The target was a polymerase beta nucleotidyltransferase domain-containing protein from Betaproteobacteria, possibly represented by a single domain. The site was a surface of helices, strands and loops, with hydrophobic side chains alongside polar and charged ones. The binder was a 118-residue nanobody.

Target sequence: MASTPAAAPGRALSAPQARLVRQLLDSVLPGARAAIFGSRATGRARPFSDLDLLLIEPPRLTWAQRADLRDAFEASTLPFSVDVVELDGLAEGMHQRVLAEALRLP

Starting nanobody: QVQLQESGGGLVQAGGSLRLSCAASGTTDDPLISGWYRQAPGKERELVAGIILPRVRSYADSVKSRFTISRDNAKNTVYLQMNSLKPEDTAVYYCAALIDDELQPNYWGQGTQVTVSS

Predicted complex (target, then binder):
């Protein structure tokens, strides 16, 4: 096997969408770190499929932060819903699958 | 530009041990997610082990209790300690990391061969 990396695959989000998601996260949670998983990470997404977002830093939100973040995404121009999963709320049995989706080898 | 370099592969007898390393260069950021995949000839790639910061670790059932993933942040290096090796662990091992905070695809190493003889 000469090389594993292929030419850049299609993105889970367009560049403008990725920037908007980043901006919305920062507006509520400055410096937040997150990863995409689910159908958009695995290439199975349709244009209006939800964005599954694993929030890693911070790993848990207060009630107010959760409401604010939900409101920010809902008020945005994104053409899909954003489902935010907090790392501390991720069931242990889901870790392997979420890791495999987020680190998907092209 | 970020590059991942694996090392530590080789030939080992069944029951032996190896420690794989994955050093990241071209960045000072800690990876958000790090992991190891493997691929044997004619088989599908599989995620062997992964770390989600700060301390979540996960393993494929086939390697649980035998393999340990760890990270040395000072060296920007991820390790896979492989103990009690079996011939079915023979594969090319690839490291991967998600470093880009802009929700972009992963970086991947070139792979390192592990061969376990019976």
């Amino acid at each position: 096997m000469a090389s594993t990396p292929a030419a850049a695959p299609g993105r889970a989000l367009s560049a403008p969408q990725a920037r908007l998601v980043r901006q919305l996260l920062d507006s509520v949670l400055p410096g937040a770190r997150a990863a995409i998983f689910g159908s958009r990470a695995t290439g199975r997404a349709r244009p209006f499929s939800d964005l599954d977002l694993l929030l890693i830093e911070p790993p848990r939100l207060t009630w107010a932060q959760r409401a604010d973040l939900r409101d920010a995404f809902e008020a945005s121009t994104l053409p899909f819903s954003v489902d935010v999963v907090e790392l501390d709320g991720l069931a242990e049995g889901m870790h392997q699958r979420v890791l495999a989706e987020a680190l998907r080898l092209p | 530009q970020v590059q991942l370099q694996e090392s530590g592969g080789g030939l080992v007898q069944a029951g032996g041990s190896l420690r794989l390393s994955c050093a990241a260069s071209g960045t000072t950021d800690d990876p958000l997610i790090s992991g190891w995949y493997r691929q044997a000839p004619g088989k599908e790639r599989e995620l062997v082990a992964g770390i989600i910061l700060p301390r979540v670790r996960s393993y494929a059932d086939s390697v649980k209790s035998r393999f340990t993933i760890s990270r040395d942040n000072a060296k920007n290096t991820v390790y896979l300690q492989m103990n009690s090796l079996k011939p079915e662990d023979t594969a090319v091992y690839y490291c991967a990391a998600l470093i880009d905070d802009e929700l972009q695809p992963n970086y991947w190493g070139q792979g390192t061969q592990v061969t376990v003889s019976s």

All structures and binding effects were predicted from modelled interfaces, and none was measured. Numbering runs sequentially along each chain and follows no antibody scheme. Initially, the nanobody's CDR loops and framework covered target strand residues such as R33 and I56, helical residues such as Q96, L99 and L103, and the C-terminal loop. Each round modified the best design so far, called the parent.

## Round 1: position 101

Substitution of D to N at position 101 in CDR3 left predicted binding essentially unchanged. Both residues hydrogen-bonded to target R22 through their backbone, an interaction that needs no side-chain charge. The starting design remained the parent.

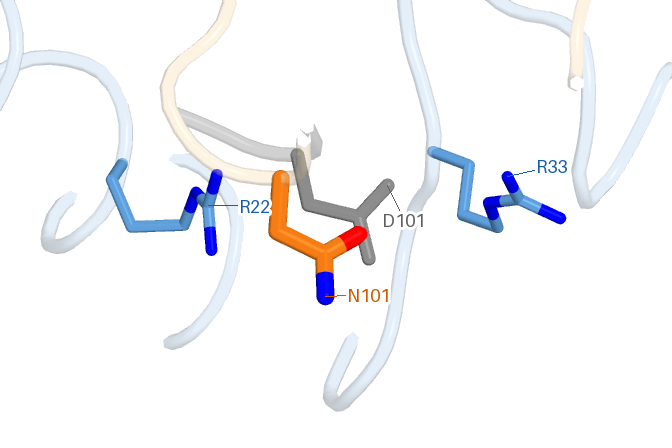
D to N at position 101 near target R22 and R33, with the old side chain in gray, the new one in orange and target residues in blue. Only one of the repeated predictions is pictured each time, with dashes for its possible hydrogen bonds; the text counts only contacts that most of the models share.

## Round 2: positions 52, 99 and 103

I to F at position 52 in CDR2 was combined with I to F at position 99 and L to E at position 103 in CDR3. The variant came out ahead in the prediction and became the parent.

Binder I52 had rested against target I56, L87 and L99, whereas F52 reached L54, L87, H95, V98 and L99, a largely nonpolar patch suited to an aromatic ring. Binder F99 made no consistent contact, and E103 gave up the leucine's packing against target V21, A34 and I36. Elsewhere, binder D100 gained a salt bridge to target R22. F52 was a plausible contributor, but its effect was not isolated.

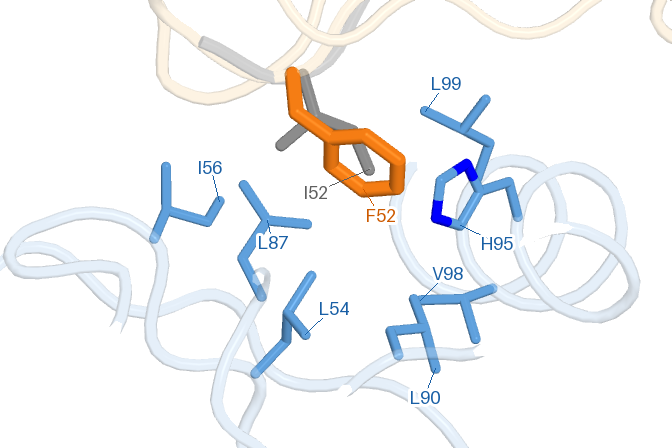
I to F at position 52 among target L54, I56, L87, H95, V98 and L99.

## Round 3: position 59

Y to F at position 59 in CDR2 greatly reduced predicted binding and was discarded. Either ring only grazed target Q96, yet the nanobody shifted and its I33 lost contact with target I56 and L103. The local contacts did not explain why removing the hydroxyl mattered so much.

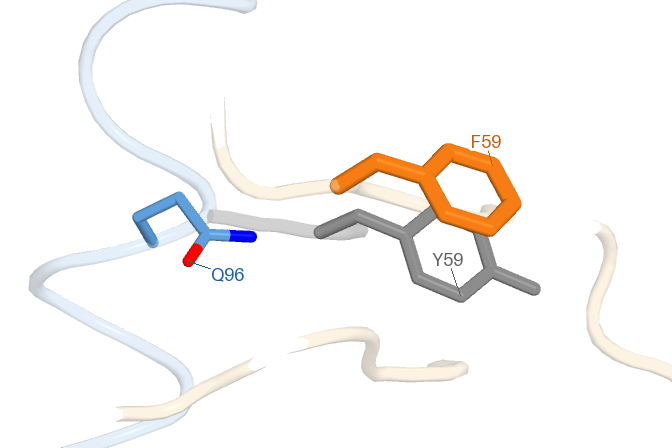
Y to F at position 59 beside target Q96.

## Round 4: position 96

With A to R at position 96 in CDR3, the modelled interaction became much weaker, and the parent was kept. The alanine had lightly touched target L103. The arginine hydrogen-bonded to the backbone of target L99 and A102, but the binder moved, separating its I33 from target I56 and L103. The long side chain probably could not fit without disturbing nearby packing.

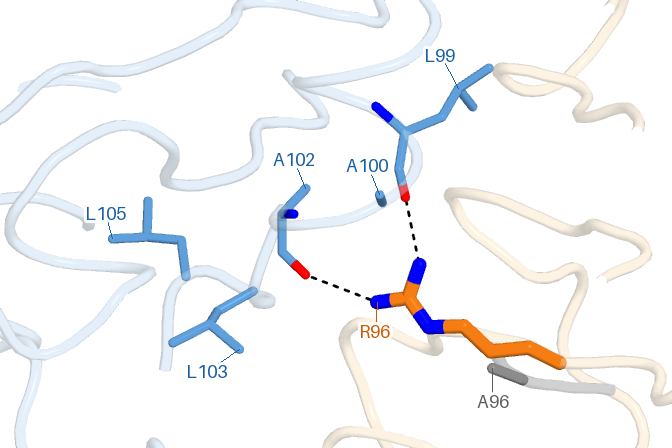
A to R at position 96 near target L99, A102 and L103.

## Round 5: positions 31, 103 and 104

P to D at position 31 in CDR1, with E to Q at position 103 and Q to Y at position 104 in CDR3, gave a far poorer predicted binder, which was dropped. In the parent, Q104 had packed against target A35 and I36 and hydrogen-bonded to that strand's backbone, while the other two residues made marginal contact. The variant could not be placed reliably, leaving the cause unresolved.

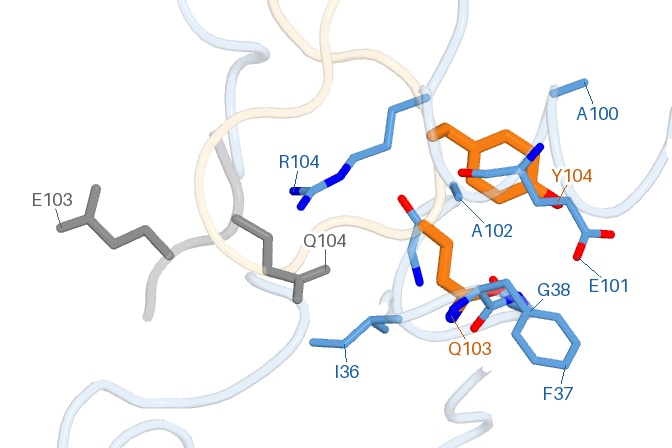
Q to Y at position 104 and E to Q at position 103, overlaid on the parent's pose near target I36 and R104.

## Round 6: positions 31, 33 and 106

P to E at position 31 and I to M at position 33 in CDR1, with N to L at position 106 in CDR3, came out about level in the prediction and were not retained. Binder E31 gained a backbone hydrogen bond to target R33 as D30 lost its own. The methionine exchanged target I56 for A102, and the leucine still packed against target L103 but lacked the asparagine's hydrogen bond. Gains and losses may have balanced.

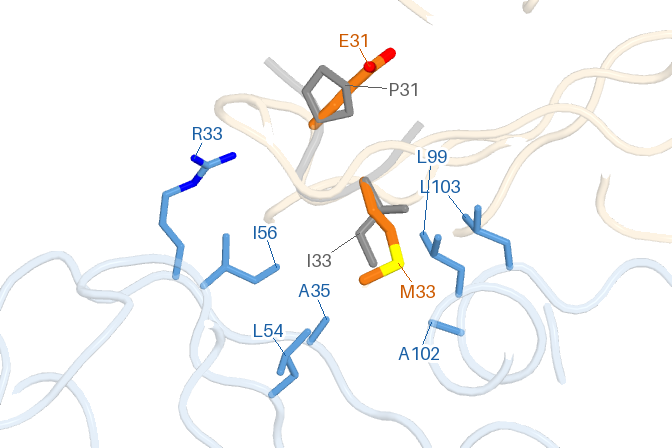
I to M at position 33 and P to E at position 31 near target R33, I56, L99, A102 and L103.

## Round 7: position 30

Predicted binding was about the same after D to S at position 30 in CDR1, so the parent stood. The hydrogen bond to target R33 came from the binder's backbone and persisted, which probably explained the tolerance.

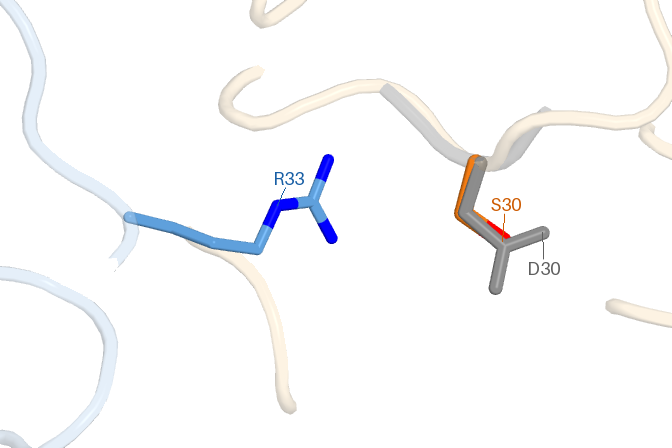
D to S at position 30 beside target R33.

## Round 8: positions 30, 52 and 58

A variant with D to F at position 30, F to Y at position 52 and S to D at position 58 fell far behind in the prediction and was rejected. Its binding orientation was uncertain. A hydroxyl in the nonpolar patch around binder F52, or a charge where S58 had hydrogen-bonded to target Q96, could have been unfavorable, but the three effects could not be separated.

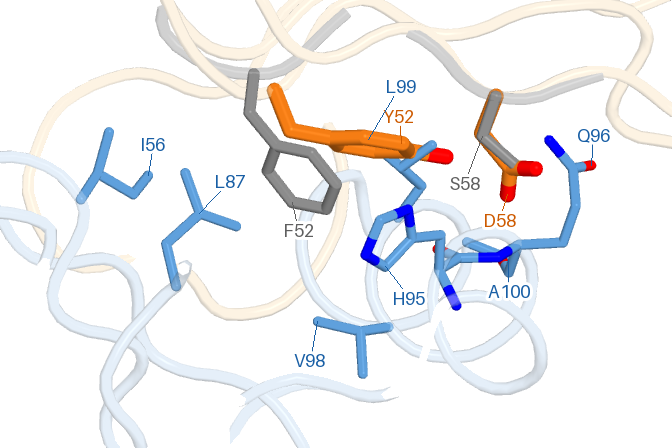
F to Y at position 52 and S to D at position 58, overlaid on the parent's pose near target L87, H95, Q96 and L99.

## Round 9: position 35

G to Y at position 35 in CDR1 weakened the modelled interaction and was not kept. The glycine had just reached target L103, whereas the tyrosine packed against target L99 and hydrogen-bonded to its backbone. However, the binder shifted, losing the packing of I33 against target L103 and the salt bridge from D100 to target R22. The ring was probably too bulky for this position.

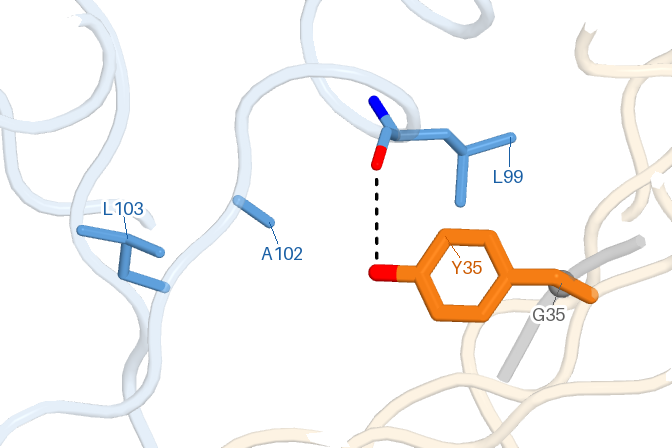
G to Y at position 35 near target L99, A102 and L103.

## Round 10: position 58

S to Y at position 58 in CDR2 reduced predicted binding, leaving the parent in place. The tyrosine lay against target H95, Q96 and L99 but lacked the serine's hydrogen bonds to Q96. Binder I33 and L47 also lost contact with target L99 and A100, respectively. The added surface apparently did not compensate.

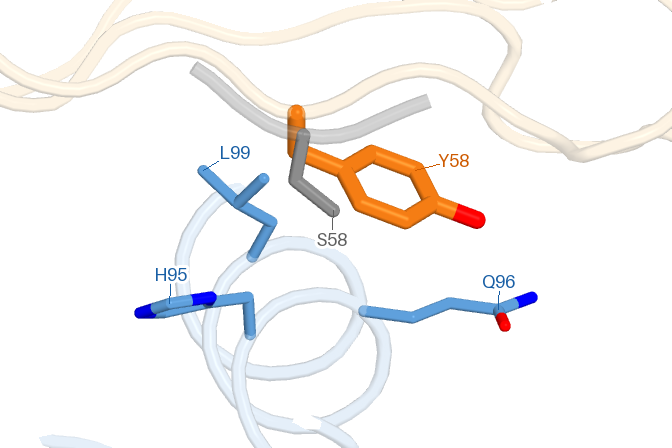
S to Y at position 58 near target H95, Q96 and L99.

## Round 11: positions 53, 100 and 107

L to H at position 53 in CDR2, with D to N at position 100 and Y to W at position 107 in CDR3, sharply reduced predicted binding, and none was carried forward. In the parent, L53 packed against target R33, D100 formed salt bridges with target R22 and R33, and Y107 had no stable contact. Asparagine cannot form those bridges, but without a dependable model of the complex the loss could not be assigned.

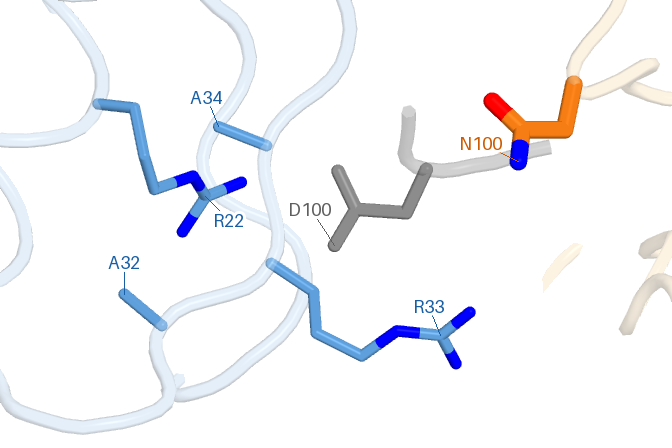
D to N at position 100, overlaid on the parent's pose near target R22, R33 and A34.

## Round 12: positions 33, 100 and 103

Together, I to L at position 33, D to S at position 100 and E to G at position 103 made little difference to predicted binding, and the parent was retained. The leucine preserved packing against target I56 and L103, and binder position 103 remained peripheral. The serine lost the salt bridges to target R22 and R33, suggesting that they were dispensable in this combination.

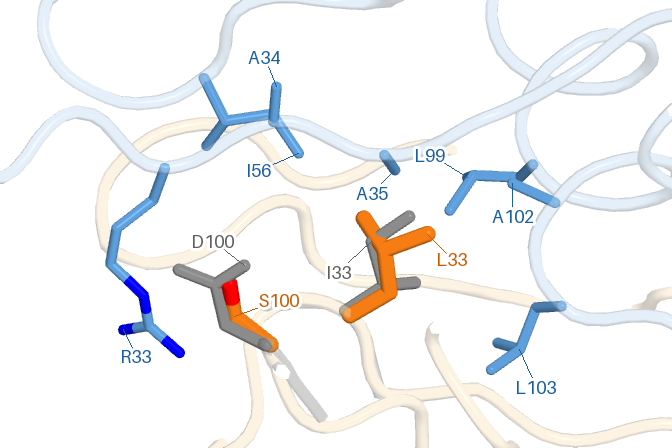
I to L at position 33 and D to S at position 100 near target R33, I56, A102 and L103.

## Round 13: position 102

E to W at position 102 in CDR3 produced a better predicted binder, which became the parent. The glutamate had rested against target R19. The tryptophan instead packed among target V21, R22, L25, A34, I36 and L53 and hydrogen-bonded to the A34 backbone. Its large ring appeared to suit this mostly hydrophobic pocket between helix and strands, outweighing contacts lost by binder L47 and Q104.

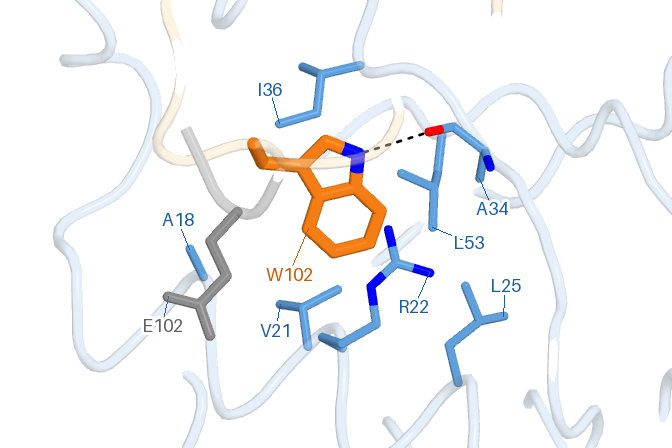
E to W at position 102 among target V21, R22, L25, A34, I36 and L53.

## Round 14: position 58

On its own, S to D at position 58 came out behind in the prediction and was discarded. The aspartate packed against target H95 and Q96 and bonded to the Q96 backbone, replacing the serine's hydrogen-bond arrangement. Together with the tyrosine result, this suggested a preference for a small, neutral, polar residue.

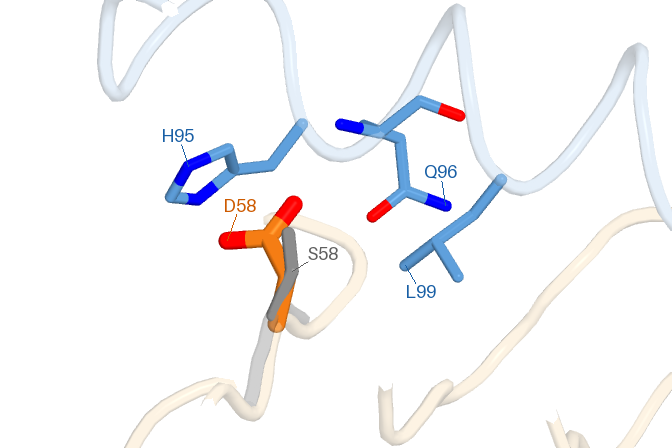
S to D at position 58 near target H95, Q96 and L99.

## Round 15: position 34

The modelled interaction held steady with S to A at position 34 in CDR1, which was not adopted. Both residues only brushed target L103. Binder Y37 and W108 lost some packing, at no evident cost.

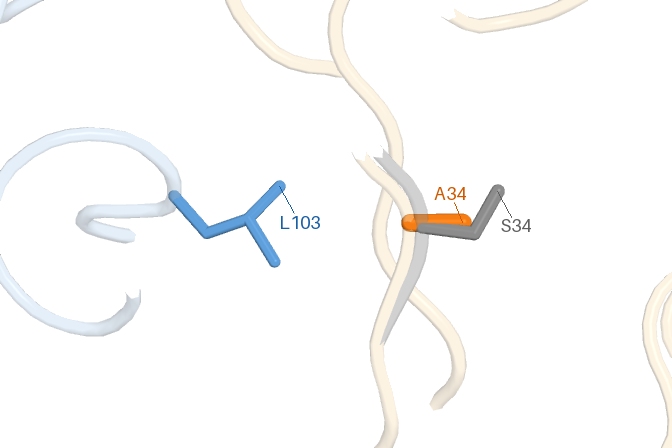
S to A at position 34 beside target L103.

## Round 16: position 50

G to E at position 50 in CDR2 made a much poorer predicted binder and was rejected. The glutamate packed against target L99, which the glycine had scarcely touched, but framework residues Y37 and R45 lost hydrogen bonds to the target backbone, and binder L47 lost contact with target A100. Bulk and charge beside a leucine were probably hard to accommodate.

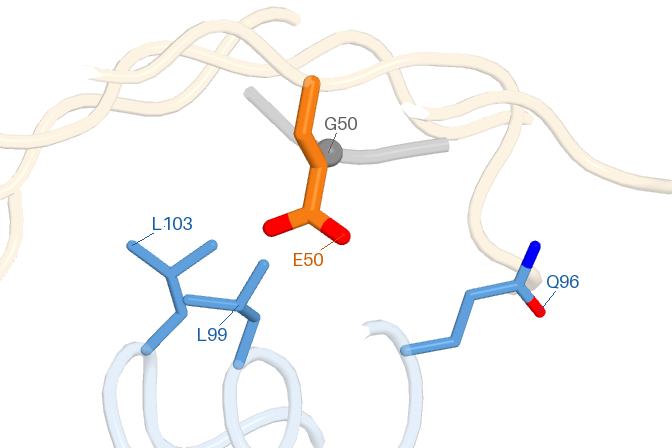
G to E at position 50 near target Q96, L99 and L103.

## Round 17: position 102

Predicted binding was reduced by W to V at position 102, so the tryptophan stayed. Within the pocket, the valine reached only target I36, and the hydrogen bond to target A34 disappeared. Hydrophobic character alone therefore seemed insufficient without the tryptophan's reach or its hydrogen-bond donor.

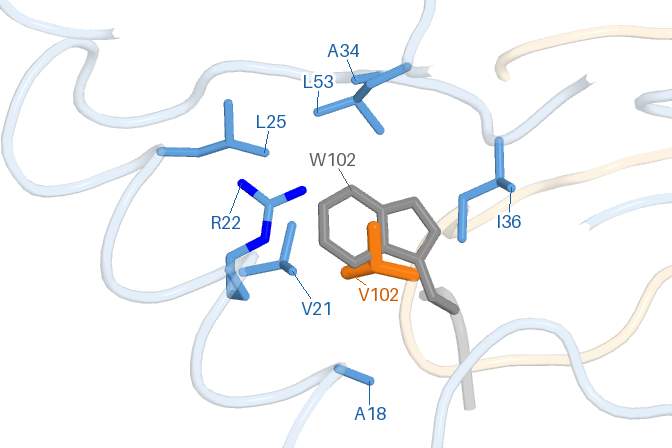
W to V at position 102 among target V21, R22, L25, A34, I36 and L53.

## Round 18: position 53

L to G at position 53 in CDR2 improved predicted binding and was carried forward. The leucine had made slight contact with target I56, and the glycine was similarly marginal beside I56 and E57. Binder I33 and Y37 lost some interactions, so the contacts did not explain the improvement. Greater backbone freedom next to binder F52 was one possibility.

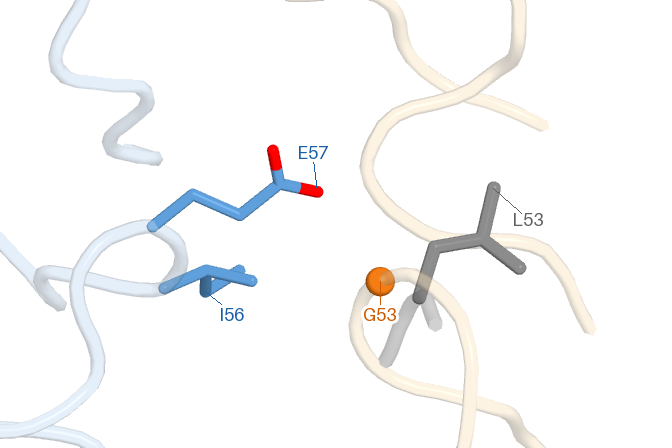
L to G at position 53 near target I56 and E57.

## Round 19: positions 50, 54 and 100

G to S at position 50, P to R at position 54 and D to N at position 100 made the modelled interaction far weaker, and the parent was kept. Both CDR2 positions remained in marginal contact. Binder N100 stayed against target R33 and A34 but lost the salt bridges to R22 and R33. Binder F52 also lost contact with target I56, and S58 lost its backbone hydrogen bond to target Q96. No single substitution could be held responsible.

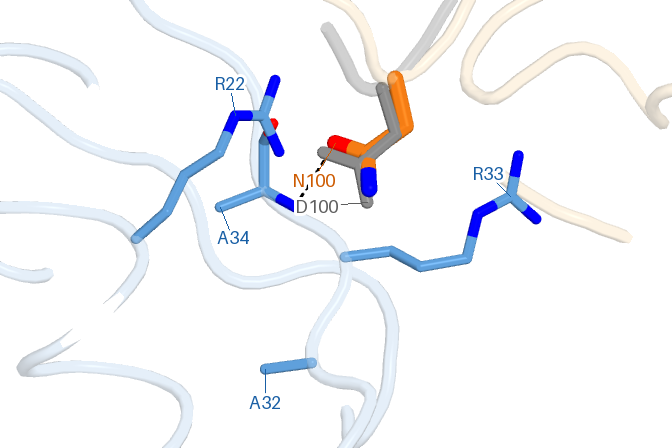
D to N at position 100 near target R22, R33 and A34.

## Resulting design and target preferences

The best design came from round 18 and was far ahead of the start in the prediction, with a confidently modelled interface. It carried I to F at position 52, L to G at position 53, I to F at position 99, E to W at position 102 and L to E at position 103.

Final sequence: QVQLQESGGGLVQAGGSLRLSCAASGTTDDPLISGWYRQAPGKERELVAGIFGPRVRSYADSVKSRFTISRDNAKNTVYLQMNSLKPEDTAVYYCAALFDDWEQPNYWGQGTQVTVSS

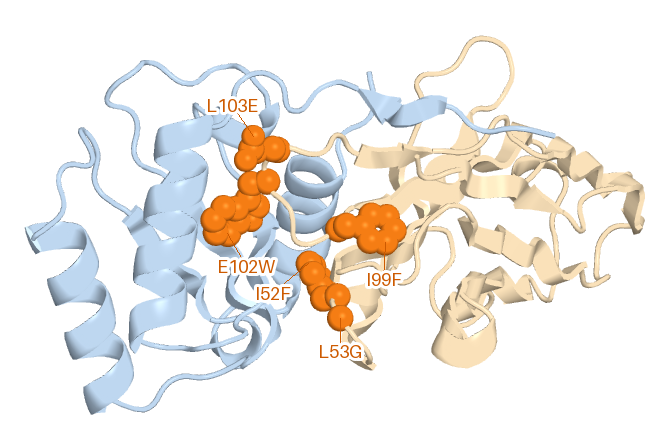
The final complex, with the target in pale blue, the binder in pale orange and side chains differing from the start as orange spheres.

The predictions favored aromatic side chains at two hydrophobic patches. Tryptophan at binder position 102, against target V21, L25, I36 and L53, had the clearest support. Phenylalanine at position 52, against target L54, I56, L87 and L99, was supported only in combination. Nonpolar binder residues at positions 32, 33, 47 and 98 extended the packing, while Y37, R45 and N106 hydrogen-bonded to the target's C-terminal backbone. Serine was preferred at position 58, facing target Q96, and glycine did better than leucine at position 53. Aspartate at position 100 complemented target R22 and R33, although one combination tolerated its loss.

The predictions disfavored bulky or charged replacements for binder G35, G50 and A96, tyrosine or aspartate at position 58, valine in place of W102, and removal of the Y59 hydroxyl. Near target L99 and L103, they favored keeping the binder's small residues small, since larger ones gained local contacts while established ones were lost.